The target is a bacterial MPN domain-containing protein.

Target sequence: MNQISDADLELEYRKRFSVPEGEIISDSATAAKHFTAVIGDRMTERECFLVMLLNGRNQLVHTEVLFEGTLTCSVVYPREIIRLAIKHNAAAVLVGHNHPSGNRMDSSDDRAITSKIKKALKTVDINFHDHVIVVPGGDYTSFADKGLI

Starting minibinder sequence: SRQAIIDRAFREIAAEFRREGPPAQTALVPLEQAEREYLPIYGSDAAVRRVKRRQKRRFLRRVRERVDALRAAQ

Computed backbone of the complex, before any changes:
Amino acid sequence: MNQISDADLELEYRKRFSVPEGEIISDSATAAKHFTAVIGDRMTERECFLVMLLNGRNQLVHTEVLFEGTLTCSVVYPREIIRLAIKHNAAAVLVGHNHPSGNRMDSSDDRAITSKIKKALKTVDINFHDHVIVVPGGDYTSFADKGLI
Amino acid sequence: SRQAIIDRAFREIAAEFRREGPPAQTALVPLEQAEREYLPIYGSDAAVRRVKRRQKRRFLRRVRERVDALRAAQ
Repeated sequence: MNQISDADLELEYRKRFSVPEGEIISDSATAAKHFTAVIGDRMTERECFLVMLLNGRNQLVHTEVLFEGTLTCSVVYPREIIRLAIKHNAAAVLVGHNHPSGNRMDSSDDRAITSKIKKALKTVDINFHDHVIVVPGGDYTSFADKGLI
Repeated sequence: SRQAIIDRAFREIAAEFRREGPPAQTALVPLEQAEREYLPIYGSDAAVRRVKRRQKRRFLRRVRERVDALRAAQ
């Protein structure tokens, strides 16, 4: 029996009302807006780690929250990112997470997570575009903008 | 199918919320857009966020009810 959970409906809501369908995600600011919209009320409550999947024209095809809670390298699983990228025929991946504190500085854990994902995606020839940190109020830090990716 | 039921429920309830106008319409746009468009009506970004949060909860409750009704009709 295929149940339709409240979590399924919440995810569907975020897909429909966070970014217009088919939107081109071509810069860090647009990616940050999308991550911020999907995170929603959780922005100030807890860390969320997300993946955004794009096709070969940088059009958004899927976004998913992979983890909620204290973010460490041990809870980020590149195999799940790869599985989703293959499922959705993605050509490129972005990842993002929030800092509820408002501190947009990357941590050593954030850098380790980024390196882990970059290495894994290179092995399977999927483009890794960016890791974006979003904070309350709409500010963000882009690893790509800082030359860290 | 499961996705077809979800799609139909979202489409129907979104149409209802669009017809109601504000505050219901705040559920149907991204937060940043709601903050820009509804600031004159509600007076602050915090007020807009509270309204949108309330309307989002109402929207999802209505979608849940519609999903359940559509499944019961199969």

Every structure and binding outcome here is a computational estimate, and none has been measured.

## Position 32, proline

We begin with E to P at binder position 32, which is predicted to impair binding. E32, in the third helix, has no consistent partner on the target, yet the mutant cannot be placed with confidence. Proline may disturb the helix, since it restricts the backbone and lacks an amide hydrogen.

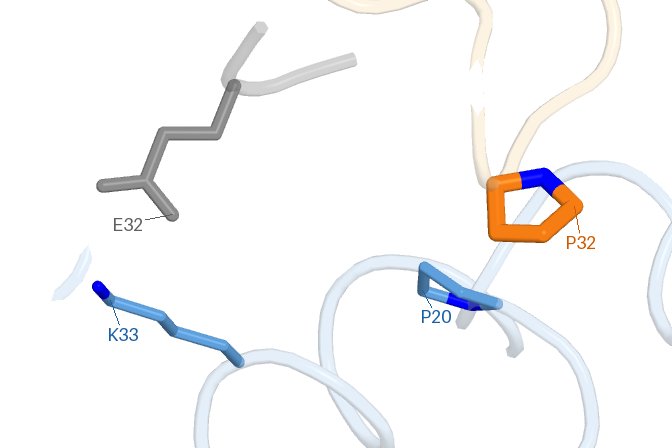
E to P at 32, overlaid on the parent's pose near target P20 and K33, with the old side chain gray, the new one orange and target residues blue. In every panel, a dashed line is a polar contact in that particular model; the text counts only contacts that most of the models share.

## Position 27, glutamate

With A to E at position 27, predicted affinity falls. The backbone of A27, in the second helix, hydrogen-bonds to target Y13. The mutant's placement is uncertain, but a charge may be unwelcome beside that aromatic ring.

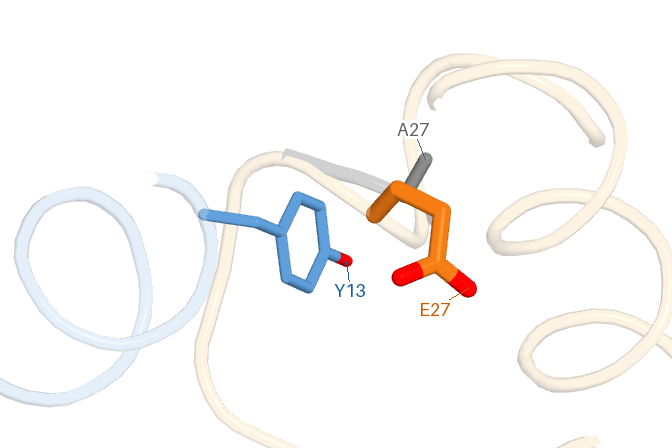
A to E at 27, overlaid on the parent's pose beside target Y13.

## Position 29

V to I at position 29 is predicted to improve binding. Either loop residue only grazes target F17, but elsewhere binder P30 now rests against target P20, and binder E32 forms a salt bridge with target K33. The benefit may therefore be indirect, through how the loop sits. This mutant becomes the parent.

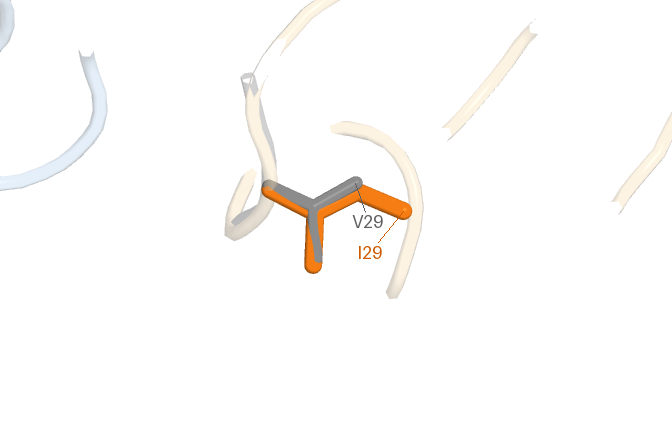
V to I at 29, with the old binder overlaid on the new pose and no target residue near enough to draw.

## Positions 27 and 32

Now pair A to E at position 27 with E to Q at position 32, and predicted affinity falls sharply. No reliable pose emerges. Glutamate at 27 was already unfavorable alone, and neutral glutamine cannot keep the salt bridge to target K33, so both may contribute.

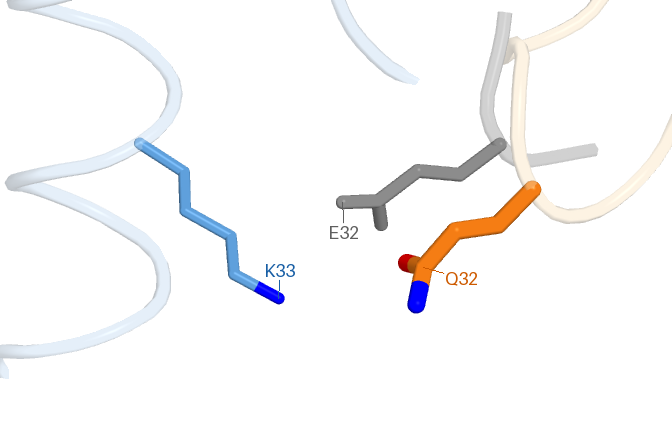
E to Q at 32, overlaid on the parent's pose near target K33.

## Position 27, leucine

A to L at position 27 is predicted to impair binding. Where alanine's backbone bonded to target Y13, we now have no trustworthy arrangement to inspect. Leucine is neutral, so charge cannot be the whole difficulty here; shape may matter too.

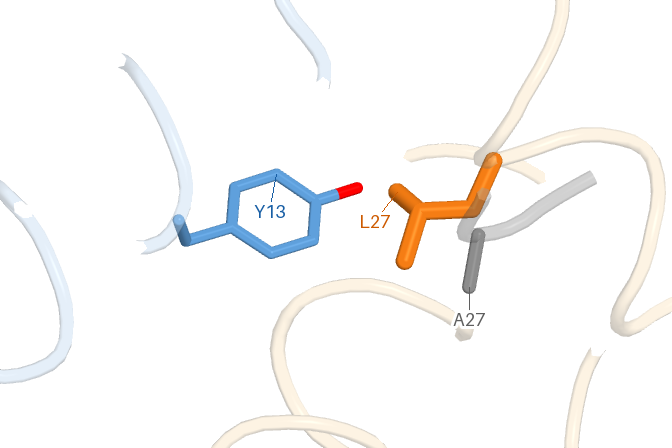
A to L at 27, overlaid on the parent's pose beside target Y13.

## Position 64

R to H at position 64 leaves predicted affinity about the same. In the fourth helix, arginine bonds to the backbone of target I4, forms a salt bridge with D6 and lies against L9. Histidine keeps L9 and hydrogen-bonds to D6, which suggests the salt bridge is dispensable. We keep the parent.

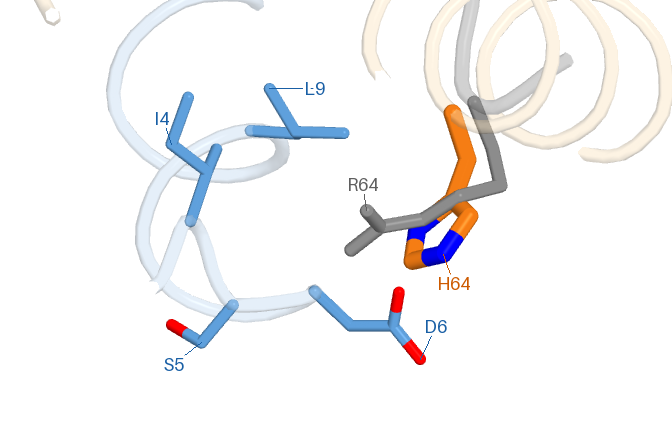
R to H at 64, among target I4, S5, D6 and L9.

## Position 59

For F to L at position 59, predicted binding is essentially unchanged. This fourth-helix phenylalanine touches target Y13 and F17, while leucine reaches only Y13. A smaller hydrophobic group apparently suffices, though the parent retains F59.

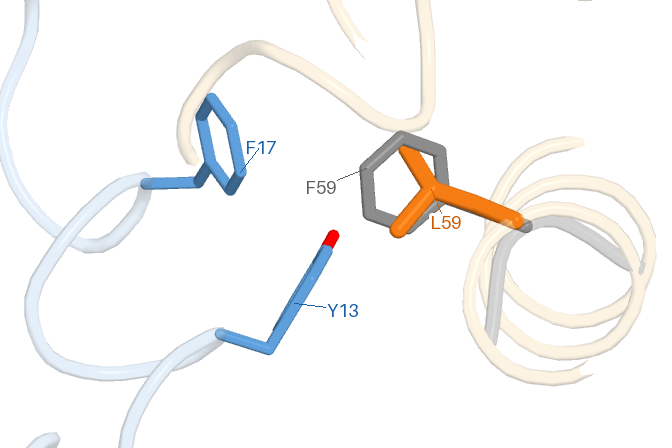
F to L at 59, beside target Y13 and F17.

## Positions 27 and 64

Combine A to F at position 27 with R to Y at position 64, and predicted affinity rises greatly. F27 nestles against target Y13 and F17, replacing the backbone hydrogen bond; its flat ring may suit these aromatics in a way leucine does not. Y64 gives up arginine's polar contacts but stays against target L9.

Elsewhere, binder A15 and R18 engage target D41, with R18 also nearing the like-charged R42, and binder P30 leaves target S18, V19 and P20. Neither substitution is tested alone, so the credit is shared, and both enter the parent.

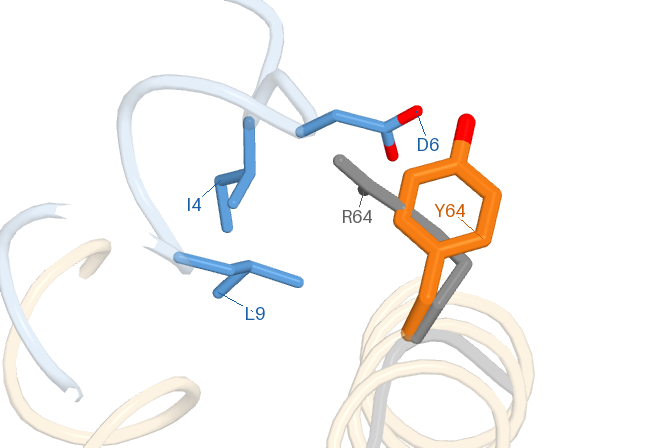
R to Y at 64, with the old binder overlaid on the new pose near target I4, D6 and L9.

## Positions 18 and 36

R to F at position 18, together with R to H at position 36, is predicted to impair binding severely. R18, in the first helix, forms a salt bridge with target D41. R36, in the third, hydrogen-bonds to target H62, H88 and the backbone of V61. The mutant has no dependable pose, perhaps because phenylalanine lacks the charge, histidine lacks the reach, or both.

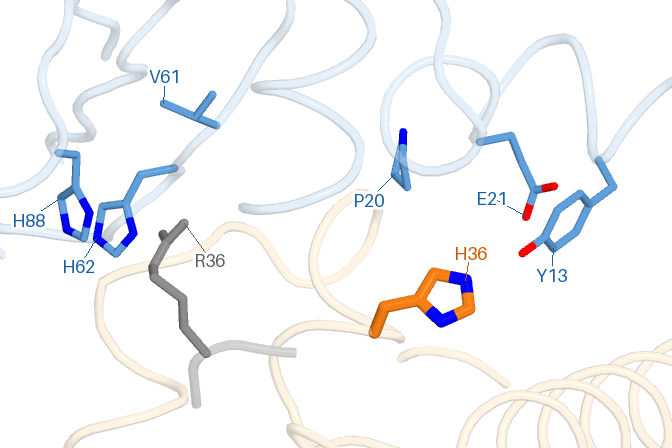
R to H at 36, overlaid on the parent's pose among target Y13, P20, E21, V61, H62 and H88.

## Position 33

Predicted affinity drops steeply with Q to F at position 33. This third-helix glutamine lies against target H62 and hydrogen-bonds to the backbone of T63. A phenyl ring cannot make that bond and may crowd the strand, which could explain why the mutant finds no clear placement.

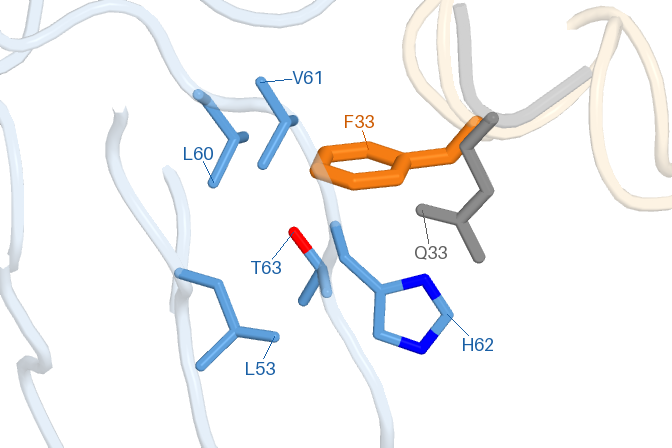
Q to F at 33, overlaid on the parent's pose near target L53 and L60 through T63.

## Position 30

P to F at position 30 brings a large fall in predicted affinity. The loop proline sits against target L60, whereas the mutant's position is unresolved. Both residues are hydrophobic, so proline's compactness or rigidity is probably what counts.

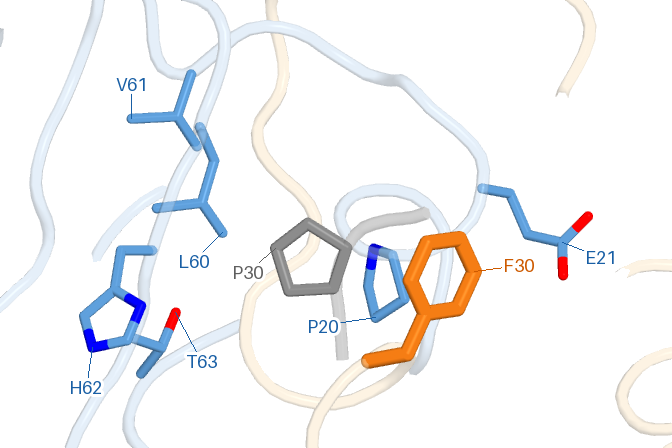
P to F at 30, overlaid on the parent's pose near target P20, E21 and L60 through T63.

## Position 32, tyrosine

E to Y at position 32 is predicted to impair binding greatly. In this parent, E32 leans on target V61; with tyrosine, no convincing complex forms. The ring may be too bulky, although proline and glutamine also appeared in poorer mutants, so size is unlikely to be the only constraint.

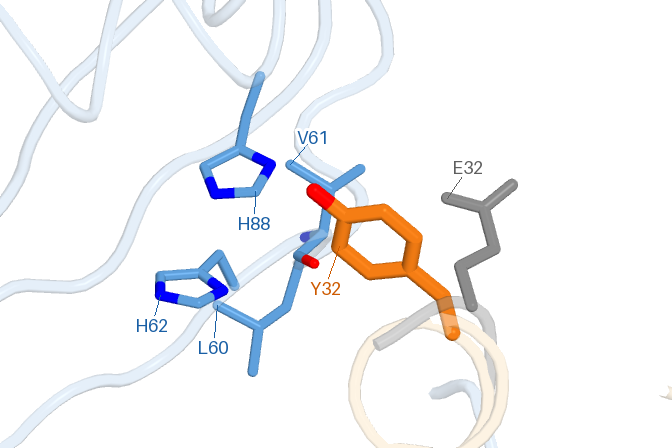
E to Y at 32, overlaid on the parent's pose near target L60, V61, H62 and H88.

## Position 2

With R to H at position 2, predicted affinity rises. The first-helix arginine bonds to the backbone of target Q3, touches I4 and forms a salt bridge with D8, while histidine merely brushes target N2. Those losses do not explain the gain, but small adjustments elsewhere might: binder P30 adds target V61, Y64 moves from target L9 to I4, and binder I6 also leaves L9. We carry H2 forward.

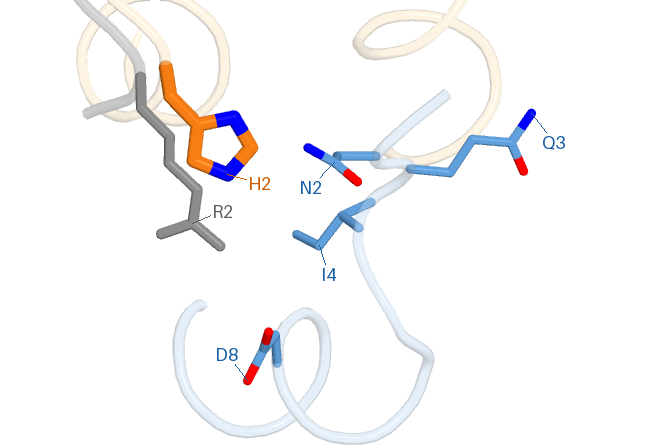
R to H at 2, near target N2, Q3, I4 and D8.

## Positions 29 and 71

Take I to M at position 29 with R to K at position 71, and predicted affinity falls a long way. I29 only skims target P20, while R71, in the fourth helix, touches target N2 and bonds to its backbone. With no firm pose, we cannot tell whether a more flexible loop side chain or the loss of arginine's guanidinium group matters more.

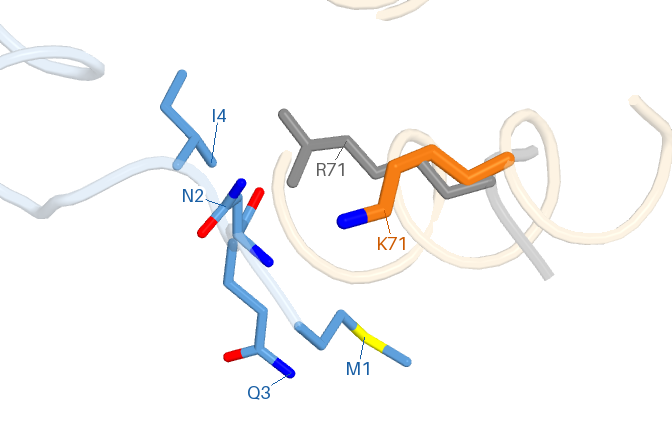
R to K at 71, overlaid on the parent's pose near target M1, N2, Q3 and I4.

## Positions 37 and 68

E to L at position 37 plus D to L at position 68 is predicted to weaken binding greatly. These acids, in the third and fourth helices, have only glancing contact with target H62 and Q3 respectively. The mutant's pose is uncertain, and such slight contacts do not account for the result.

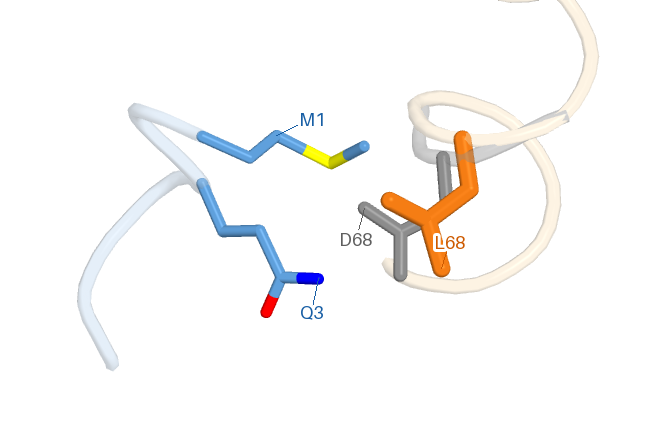
D to L at 68, overlaid on the parent's pose near target M1 and Q3.

## Positions 15 and 18

A to G at position 15 with R to K at position 18 sharply lowers predicted affinity. A15 rests on target D41, and R18 pairs with that acid while lying against R42. The mutant cannot be reliably positioned. Glycine may loosen the first helix, and lysine keeps the charge but not arginine's geometry; either could be responsible.

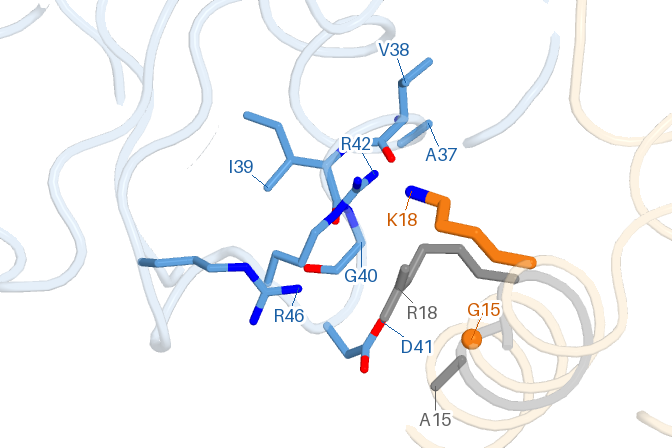
A to G at 15 and R to K at 18, overlaid on the parent's pose near target A37 through R42, and R46.

## What the predictions favor

The best design carries H2, F27, I29 and Y64. Its modelled interface is confident, and it is predicted to bind far better than the starting design.

Final sequence: SHQAIIDRAFREIAAEFRREGPPAQTFLIPLEQAEREYLPIYGSDAAVRRVKRRQKRRFLRRVYERVDALRAAQ

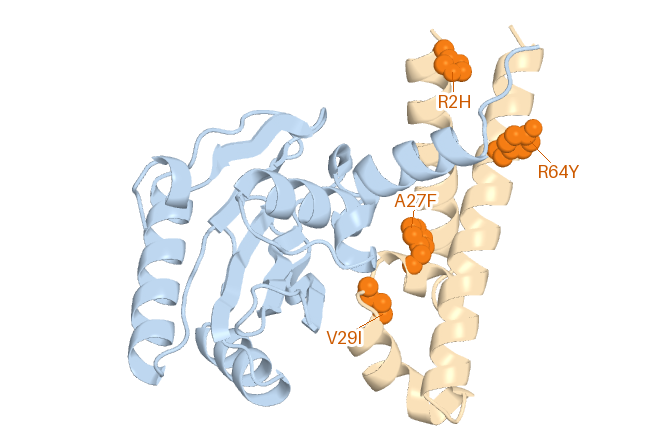
The final complex, with the target pale blue, the binder pale orange and side chains that differ from the start as orange spheres.

The predictions favor hydrophobic cover for target L9, Y13 and F17, supplied by binder F10, F27, L28, F59, L60 and V63. Position 59 tolerates leucine. At 27, they favor phenylalanine, at least alongside Y64, and disfavor glutamate and leucine.

Around that patch, the model places complementary charges, though these three positions are untested: binder D7 meets target R16, K56 meets E10 and E21, and R19 meets D41. The predictions also favor keeping A15 and R18 beside target D41, and compact P30, E32, and the hydrogen-bonding Q33 and R36 along target L60 through T63. Near the target's N terminus, they favor H2 and Y64 with R71 retained, and salt bridges to target D6 and D8 appear unnecessary. The evidence for 15, 18, 36, 71 and Y64 comes only from paired substitutions.

Finally, the predictions argue against aromatic rings at 30, 32 or 33, proline at 32, and replacing the acids at 37 and 68 together with leucine.